# An antibody Fv against the putative copper chaperone CopZ

Our starting design is an antibody Fv that sits across both helix and strand surfaces of its target, the putative copper chaperone CopZ from Christensenella.

Target: MHKIIKIEGMTCGHCAQRVETLLNQMENVSARVYLEQNAADVDVGAQVSDETLRAVVENAGFQVTSIE

Starting design: VH: EVKLEESGGGLVQPGGSMKLSCVASGFSFIVRQMNWVRQSPEKGLDWVAEISRLRPLHVTHYAESVKGRFTISRDDSKNSVYLQMNNLRPEDTGIYYCTPTDRHLMYWGQGTLVTVSA VL: DVVMTQTPLSLPVSLGDQASISCRSSQSDPELIGLILVHWFLQKPGQSPKLLIYKNSKRASGVPERFSGSGSGTDFTLKISRVEAEDLGVYFCSQRLLYTLTFGGGTKLEIK

Modelled complex:
């Protein structure tokens, strides 16, 4: 499944790199973060919930505004 | 069943231009971020450019060595990604592959050879 | 700028030997070092690279159990427990950074 996570609070490349790397630590997740779009483009397995994705991003210190 | 077919390579003189194409099949192209990666004996594997699936404006990024000279583009209706290469240099010589940035980087084509030589 | 350094550059082996290939990232940011994910590829002569190991230690589909990946921090290792003739070729490691994909220089596995 392919989803777009909209993220507020990523203000620099280092922040974006950290979010991308943390999402990619997850089993069955492949993530690319685009700082210019305040977004993570993710490919996730069926058992990966939106709540789990949100938790990873928000535990890193950033706000998820939508997952689509 | 996944297939990536690169084409458009050949011999070109320094300062010349060339456009590479890659046609994909066997997977959902429109949901994939795509890359060009090149390989030479001297420099090994060397990432060139990426283009996102994001719309209406695809985000693009380039290796520093090709910025301002190369342009990546895509046509989702044709399952194709392109690389316009201008002001070519001898160091751009290599085999050019297109690859999706899927979770595993599992799909590489056979590549198309670009030779930049006087 | 992050560089991936592979050692050795050439690894001559006898069939049945264990082989070990090292890859080191030049990443120096303390917040990123513990999060480095390395992928390993094999390129046989005349072929495109093929994925072997992703995210440090996970085998790609169809990859034999004799291939294993390990590592943490900045140091990563690919091991082949018993080299077979089909394993010969050039091995590459890679790391995806935010806007770049960086490859190691390669290790040629060849018969003594």
């Amino acid at each position: 499944m392919h989803k777009i996570i909209k993220i507020e609070g990523m203000t620099c490349g280092h922040c974006a790199q950290r979010v991308e790397t943390l999402l990619n630590q997850m089993e069955n997740v492949s993530a690319r973060v685009y700082l210019e779009q305040n977004a993570a483009d993710v490919d996730v397995g069926a058992q990966v919930s939106d709540e789990t994705l949100r938790a990873v991003v928000e535990n890193a210190g950033f706000q998820v505004t939508s997952i689509e | 069943e996944v297939k990536l077919e690169e084409s458009g390579g050949g011999l070109v003189q320094p300062g010349g231009s060339m456009k590479l194409s890659c046609v994909a099949s066997g997977f959902s192209f429109i949901v994939r971020q795509m890359n060009w990666v090149r390989q030479s004996p001297e420099k090994g594997l060397d990432w060139v450019a990426e283009i996102s699936r994001l719309r209406p404006l695809h985000v693009t990024h380039y290796a520093e060595s090709v910025k301002g000279r190369f342009t990546i583009s895509r046509d989702d209706s044709k399952n194709s990604v392109y690389l316009q290469m201008n002001n070519l240099r001898p160091e751009d010589t290599g085999i050019y592959y297109c690859t999706p940035t899927d979770r595993h980087l599992m799909y590489w084509g056979q590549g198309t050879l670009v030779t930049v030589s006087a | 700028d992050v560089v991936m350094t592979q050692t050795p550059l050439s690894l001559p082996v006898s069939l049945g030997d264990q082989a070990s290939i090292s890859c080191r990232s030049s990443q120096s940011d303390p917040e990123l070092i513990g999060l480095i994910l390395v992928h390993w590829f094999l390129q046989k002569p005349g072929q495109s690279p093929k994925l072997l190991i992703y995210k440090n230690s996970k085998r790609a589909s169809g990859v034999p159990e004799r291939f294993s990946g390990s590592g943490s921090g900045t140091d990563f290792t690919l091991k082949i427990s018993r080299v077979e003739a089909e394993d010969l070729g050039v091995y590459f490691c890679s790391q995806r950074l935010l806007y770049t994909l960086t490859f190691g220089g390669g290790t040629k596995l060849e018969i003594k």

Numbering runs sequentially along each chain, without an antibody numbering scheme. Every structure here is a prediction, and every verdict on binding is inferred from those structures, never measured.

The heavy chain covers the strands. Its CDR-H2 rests on the target's Ile4 and Tyr34, while heavy Glu50, Arg53 and Arg103 form salt bridges with target Arg32, Asp41 and Asp43, respectively. The light chain's CDR-L1 follows the target helix from His14 to Gln25, and its CDR-L3 reaches from that helix to Val33. We compare each trial with the baseline, the best design up to that point.

## The helix face and the heavy-chain margins

Trial 1 is light L35I, in CDR-L1, where the leucine packs against target Thr21, Leu22 and Gln25. The substitution is predicted to leave stability about the same, so the baseline stands. Isoleucine keeps the packing on Thr21 and Leu22 and the backbone hydrogen bond to Gln25, so it probably does much the same job.

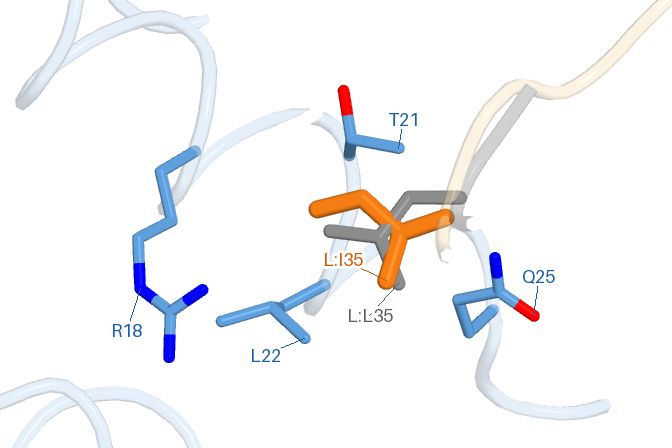
Light L35I beside target Arg18, Thr21, Leu22 and Gln25, with the old side chain gray, the new one orange and target residues blue. Throughout, dashed lines are the polar contacts of just the one model drawn; the text counts only contacts that most of the models share.

In trial 2, heavy L57M replaces a CDR-H2 leucine that only grazes target Gln37. We expect no real effect on binding, and leucine stays. Methionine finds no lasting contact, suggesting that a hydrophobic side chain has little to do here.

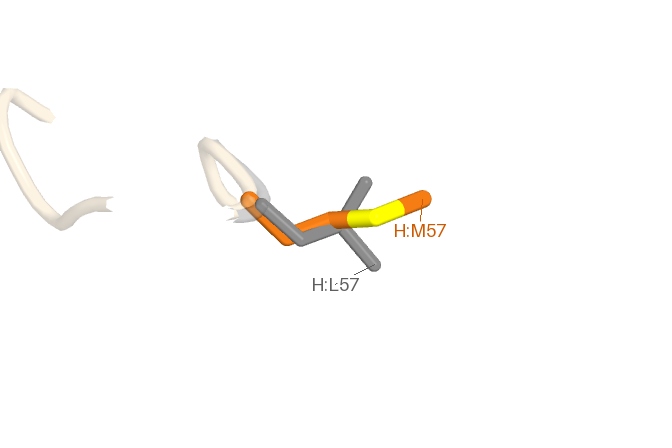
Heavy L57M, with no target residue near enough to be drawn.

Trial 3, light L35G, removes the side chain lying on target Thr21, Leu22 and Gln25. Predicted stability hardly moves, and the baseline is unchanged. Glycine merely brushes Thr21 and Gln25, so the leucine's packing appears dispensable, although a new hydrogen bond from heavy Arg32 to target His2 may compensate.

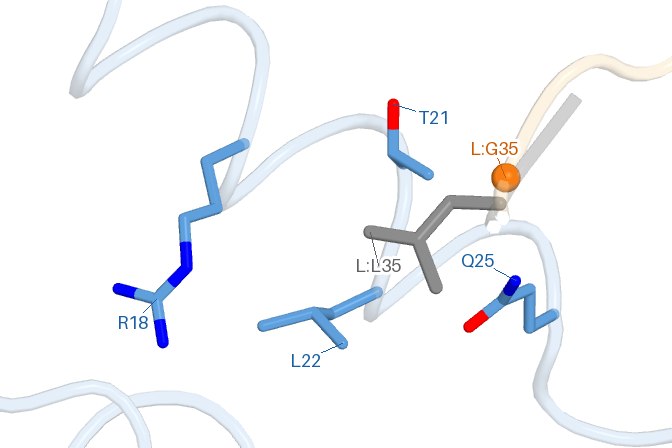
Light L35G beside target Arg18, Thr21, Leu22 and Gln25.

For trial 4 we move to CDR-H3, where heavy T101I replaces a threonine that scarcely reaches target Arg32. This is expected neither to help nor to hurt, and it is set aside. Isoleucine is just as peripheral, which may be why its added hydrophobicity brings nothing.

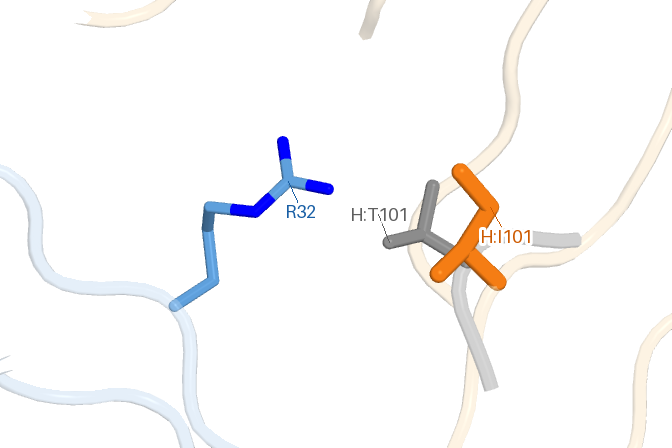
Heavy T101I near target Arg32.

Trial 5 is light L97Q, at a CDR-L3 leucine in faint contact with target Gln17, Glu20 and Arg32. The substitution is predicted to stabilize the complex, and it enters the baseline. Glutamine touches the same residues just as lightly, so the contacts do not explain the gain. An amide may simply suit these polar neighbors better.

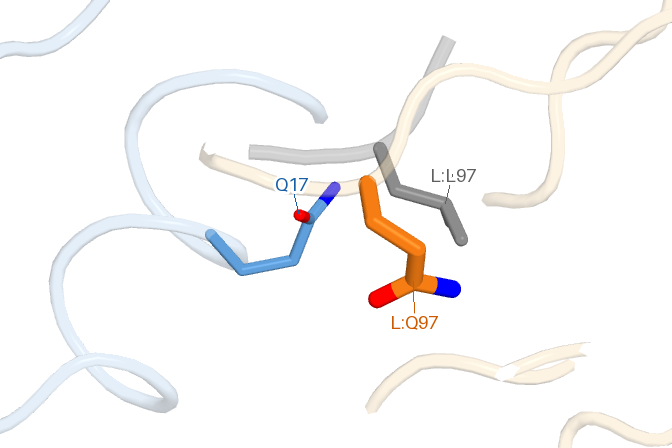
Light L97Q beside target Gln17.

With trial 6, light L35N, we put an amide in place of the leucine on target Thr21, Leu22 and Gln25. It is expected to hurt badly, and we keep leucine. Asparagine retains Thr21 and the backbone bond to Gln25 but loses the other packing. Since glycine is tolerated, lost packing alone is an unlikely cause. More plausibly, the amide gives up water near hydrophobic Leu22 without finding a hydrogen-bond partner.

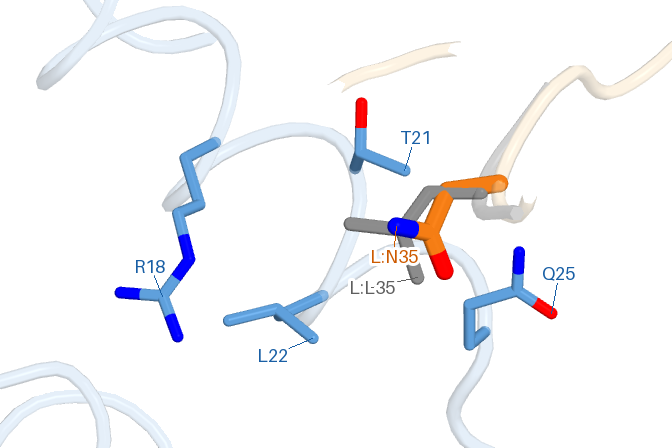
Light L35N beside target Arg18, Thr21, Leu22 and Gln25.

## The strands and the surface around Tyr34

Trial 7 combines heavy R53K with light R96Y. Heavy Arg53, in CDR-H2, packs on target His2, bonds to the Lys3 backbone and pairs with Asp41. Light Arg96, in CDR-L3, lies against the like-charged target Arg32. Together, the substitutions are predicted to destabilize the complex severely, and neither is kept. Lysine preserves the salt bridge but trades the Lys3 bond for one to His2, while tyrosine packs on Glu20 and Arg32. Light Leu35 also loses its hold on Leu22 and its bond to Gln25. Arginine's broader hydrogen bonding at heavy 53 may matter, but this trial cannot apportion the blame.

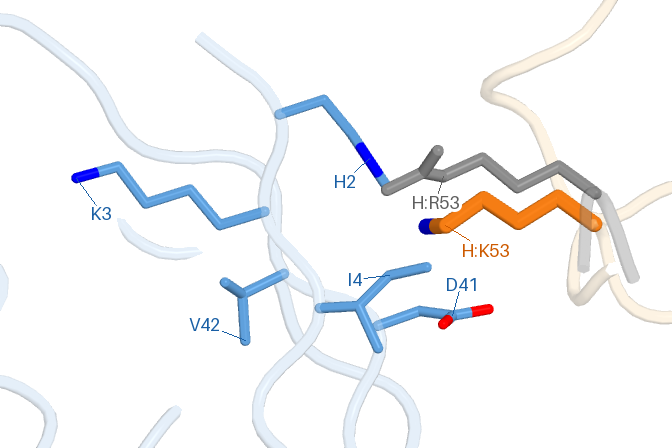
Heavy R53K among target His2, Lys3, Ile4, Asp41 and Val42.

Trial 8 pairs heavy L57N with heavy T101S, at positions that have no steady target contact in this baseline. The pair is expected to help, and both substitutions go forward. Asparagine lightly touches target Gln37, serine stays clear of the target, and heavy Val59 gains packing on Glu36. Replacing a little-used leucine with a polar residue may be favorable, but we cannot credit either change alone.

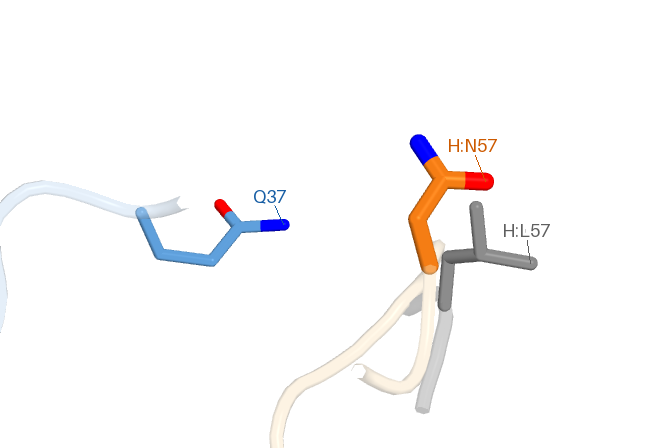
Heavy L57N near target Gln37.

In trial 9, heavy P56L replaces a CDR-H2 proline that makes no consistent contact. The prediction is a more stable complex, and this becomes the baseline. Leucine packs on target Ile4, Tyr34, Gln37 and Asp41, taking over Tyr34 and Gln37 from heavy Leu54. Beside it, heavy Arg55 gains a salt bridge to Glu68, and heavy Asn57 a hydrogen bond to Gln37. Removing proline's constraint probably lets the loop resettle, with leucine covering the nonpolar surface of Ile4 and Tyr34.

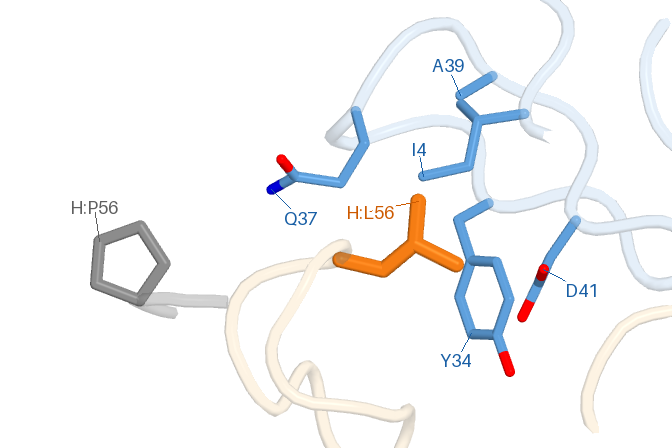
Heavy P56L against target Ile4, Tyr34, Gln37, Ala39 and Asp41, with the old binder laid onto the new pose.

Trial 10 brings together heavy V31S and heavy R103I. The CDR-H1 valine packs on target His2. The CDR-H3 arginine lies along Asn28, Ser30, Asp43 and Val44, with a salt bridge to Asp43 and a bond to the Val44 backbone. Predicted stability is about level, so the baseline holds. Serine still meets His2, whereas isoleucine only skims Ser30. The arginine's network may be worth less than it looks.

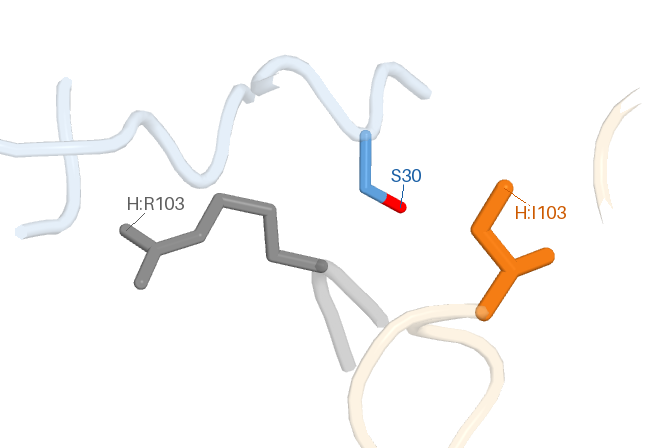
Heavy R103I near target Ser30, with the old binder laid onto the new pose.

Trial 11 makes heavy R103I alone, again replacing the arginine paired with target Asp43. No appreciable change in binding is expected, and arginine remains. Isoleucine now packs on Asn24, and hydrogen bonds appear elsewhere, including one from heavy Gln33 to Asp41. The salt bridge seems replaceable, and comparison with trial 10 suggests V31S has little effect.

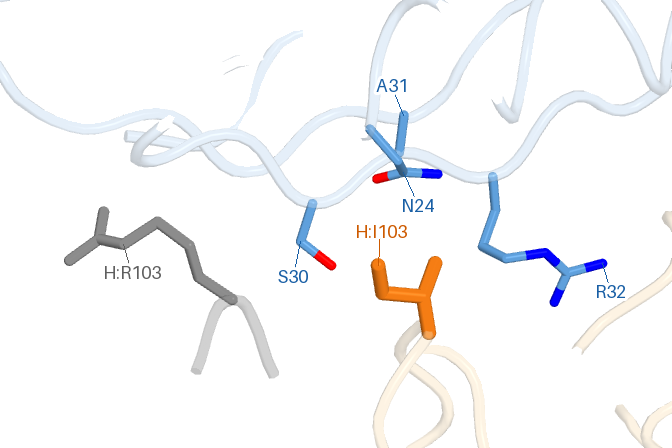
Heavy R103I among target Asn24, Ser30, Ala31 and Arg32, with the old binder laid onto the new pose.

Trial 12, heavy L56F, enlarges the residue resting on target Ile4, Tyr34, Gln37 and Asp41. The complex is predicted to be about as stable as before, and we retain leucine. Phenylalanine covers the same residues and adds a backbone bond to Gln37, while heavy Asn57 loses its own bond there. The patch apparently accepts either hydrophobic shape without rewarding extra bulk.

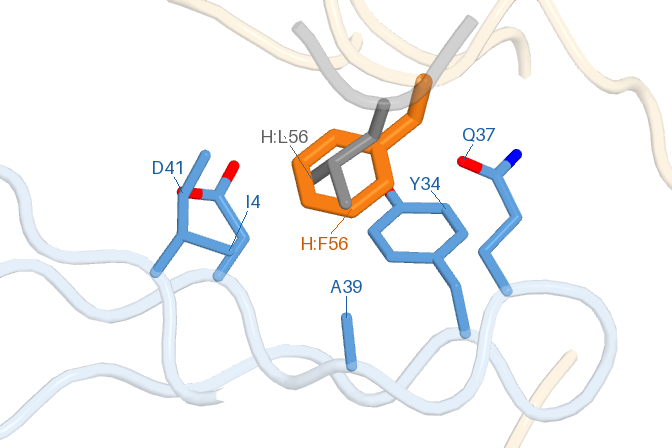
Heavy L56F against target Ile4, Tyr34, Gln37, Ala39 and Asp41.

## From the helix end to His2 and Arg32

Trial 13 is light L37R, at the CDR-L1 leucine packed against target Asn24 and Gln25. A large destabilization is predicted, and the substitution is dropped. Arginine makes only glancing contact with Gln25, and heavy Arg103 loses its hold on Val44. A long, charged side chain probably fits poorly at this helix end, where it gives up packing and gains no salt bridge.

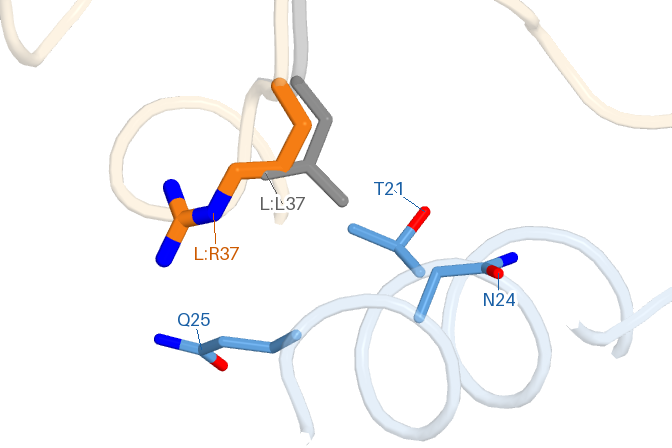
Light L37R beside target Thr21, Asn24 and Gln25.

Trial 14 introduces heavy R32Y and heavy H58Y. The CDR-H1 arginine just reaches target His2, and the CDR-H2 histidine has no regular contact. Expected binding is essentially unchanged, and neither is adopted. Heavy Tyr32 packs on His2, while heavy Tyr58 remains off the target. Heavy Arg103 loses contact with Ser30 and Val44, so gains and losses may cancel.

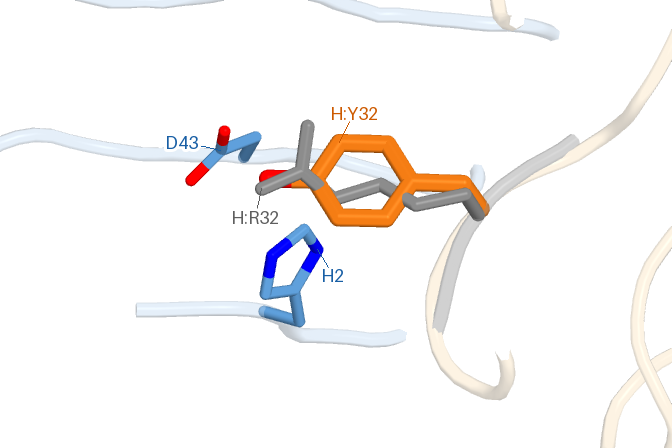
Heavy R32Y near target His2 and Asp43.

In trial 15, light R96Y alone replaces the arginine lying against target Arg32. It is predicted neither to stabilize nor to destabilize the complex, leaving the baseline in place. Tyrosine packs on Glu20 and Arg32 and hydrogen-bonds to the latter, yet relieving the like-charge contact brings no evident benefit. This points toward heavy R53K, or the combination, as the trouble in trial 7, though the baseline has since changed.

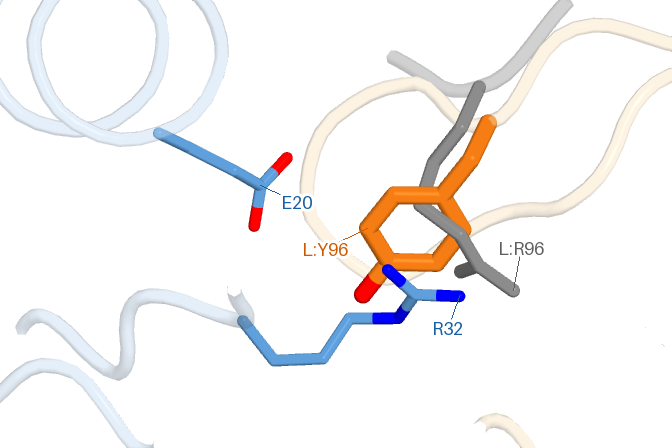
Light R96Y beside target Glu20 and Arg32.

Trial 16, light L98I, alters the CDR-L3 leucine nestled against target Gly13, Ala16, Gln17 and Val33. We expect little difference in binding, and leucine stays. Isoleucine keeps this packing and adds backbone bonds to Gln17 and Arg32, while heavy Arg103 loses some contacts. Either aliphatic shape seems to suit this largely nonpolar site.

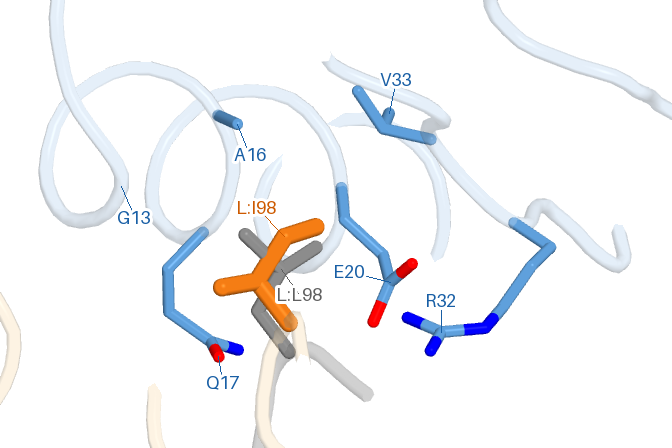
Light L98I among target Gly13, Ala16, Gln17, Glu20, Arg32 and Val33.

## The interface as a whole

The best design is the one from trial 9, carrying light L97Q and heavy L57N, T101S and P56L. It is predicted to form a far more stable complex than the starting design, and its interface is modelled with confidence.

Final design: VH: EVKLEESGGGLVQPGGSMKLSCVASGFSFIVRQMNWVRQSPEKGLDWVAEISRLRLNHVTHYAESVKGRFTISRDDSKNSVYLQMNNLRPEDTGIYYCTPSDRHLMYWGQGTLVTVSA VL: DVVMTQTPLSLPVSLGDQASISCRSSQSDPELIGLILVHWFLQKPGQSPKLLIYKNSKRASGVPERFSGSGSGTDFTLKISRVEAEDLGVYFCSQRQLYTLTFGGGTKLEIK

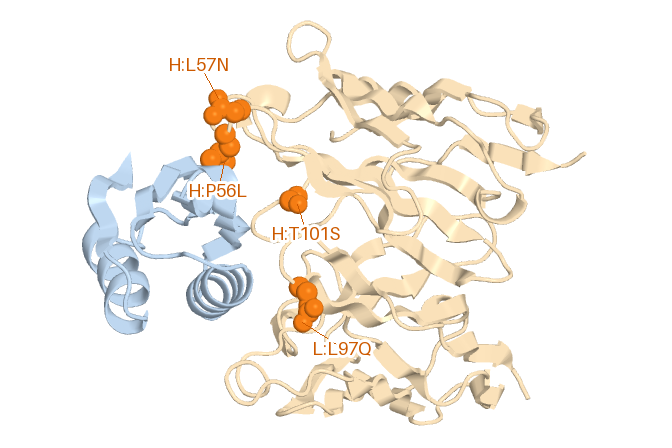
The whole final complex, with the target pale blue, the binder pale orange and side chains that differ from the start as orange spheres.

What does this target want? On the strands, the predictions favor a hydrophobic residue at heavy 56, leucine or phenylalanine, over target Ile4 and Tyr34. Charged partners surround it: heavy Arg53 with Asp41, Arg55 with Glu68 and Glu50 with Arg32, though none is tested alone. On the helix, the predictions favor leucine at light 37 against Asn24 and Gln25, and accept leucine or isoleucine at light 98 against Ala16 and Val33. At the margins, they favor glutamine at light 97 and, as a pair, asparagine at heavy 57 with serine at heavy 101.

Light 35 tolerates leucine, isoleucine or glycine, and neither heavy 103 nor light 96 appears to need its charge. The predictions argue against asparagine at light 35, arginine at light 37, and lysine at heavy 53 combined with tyrosine at light 96.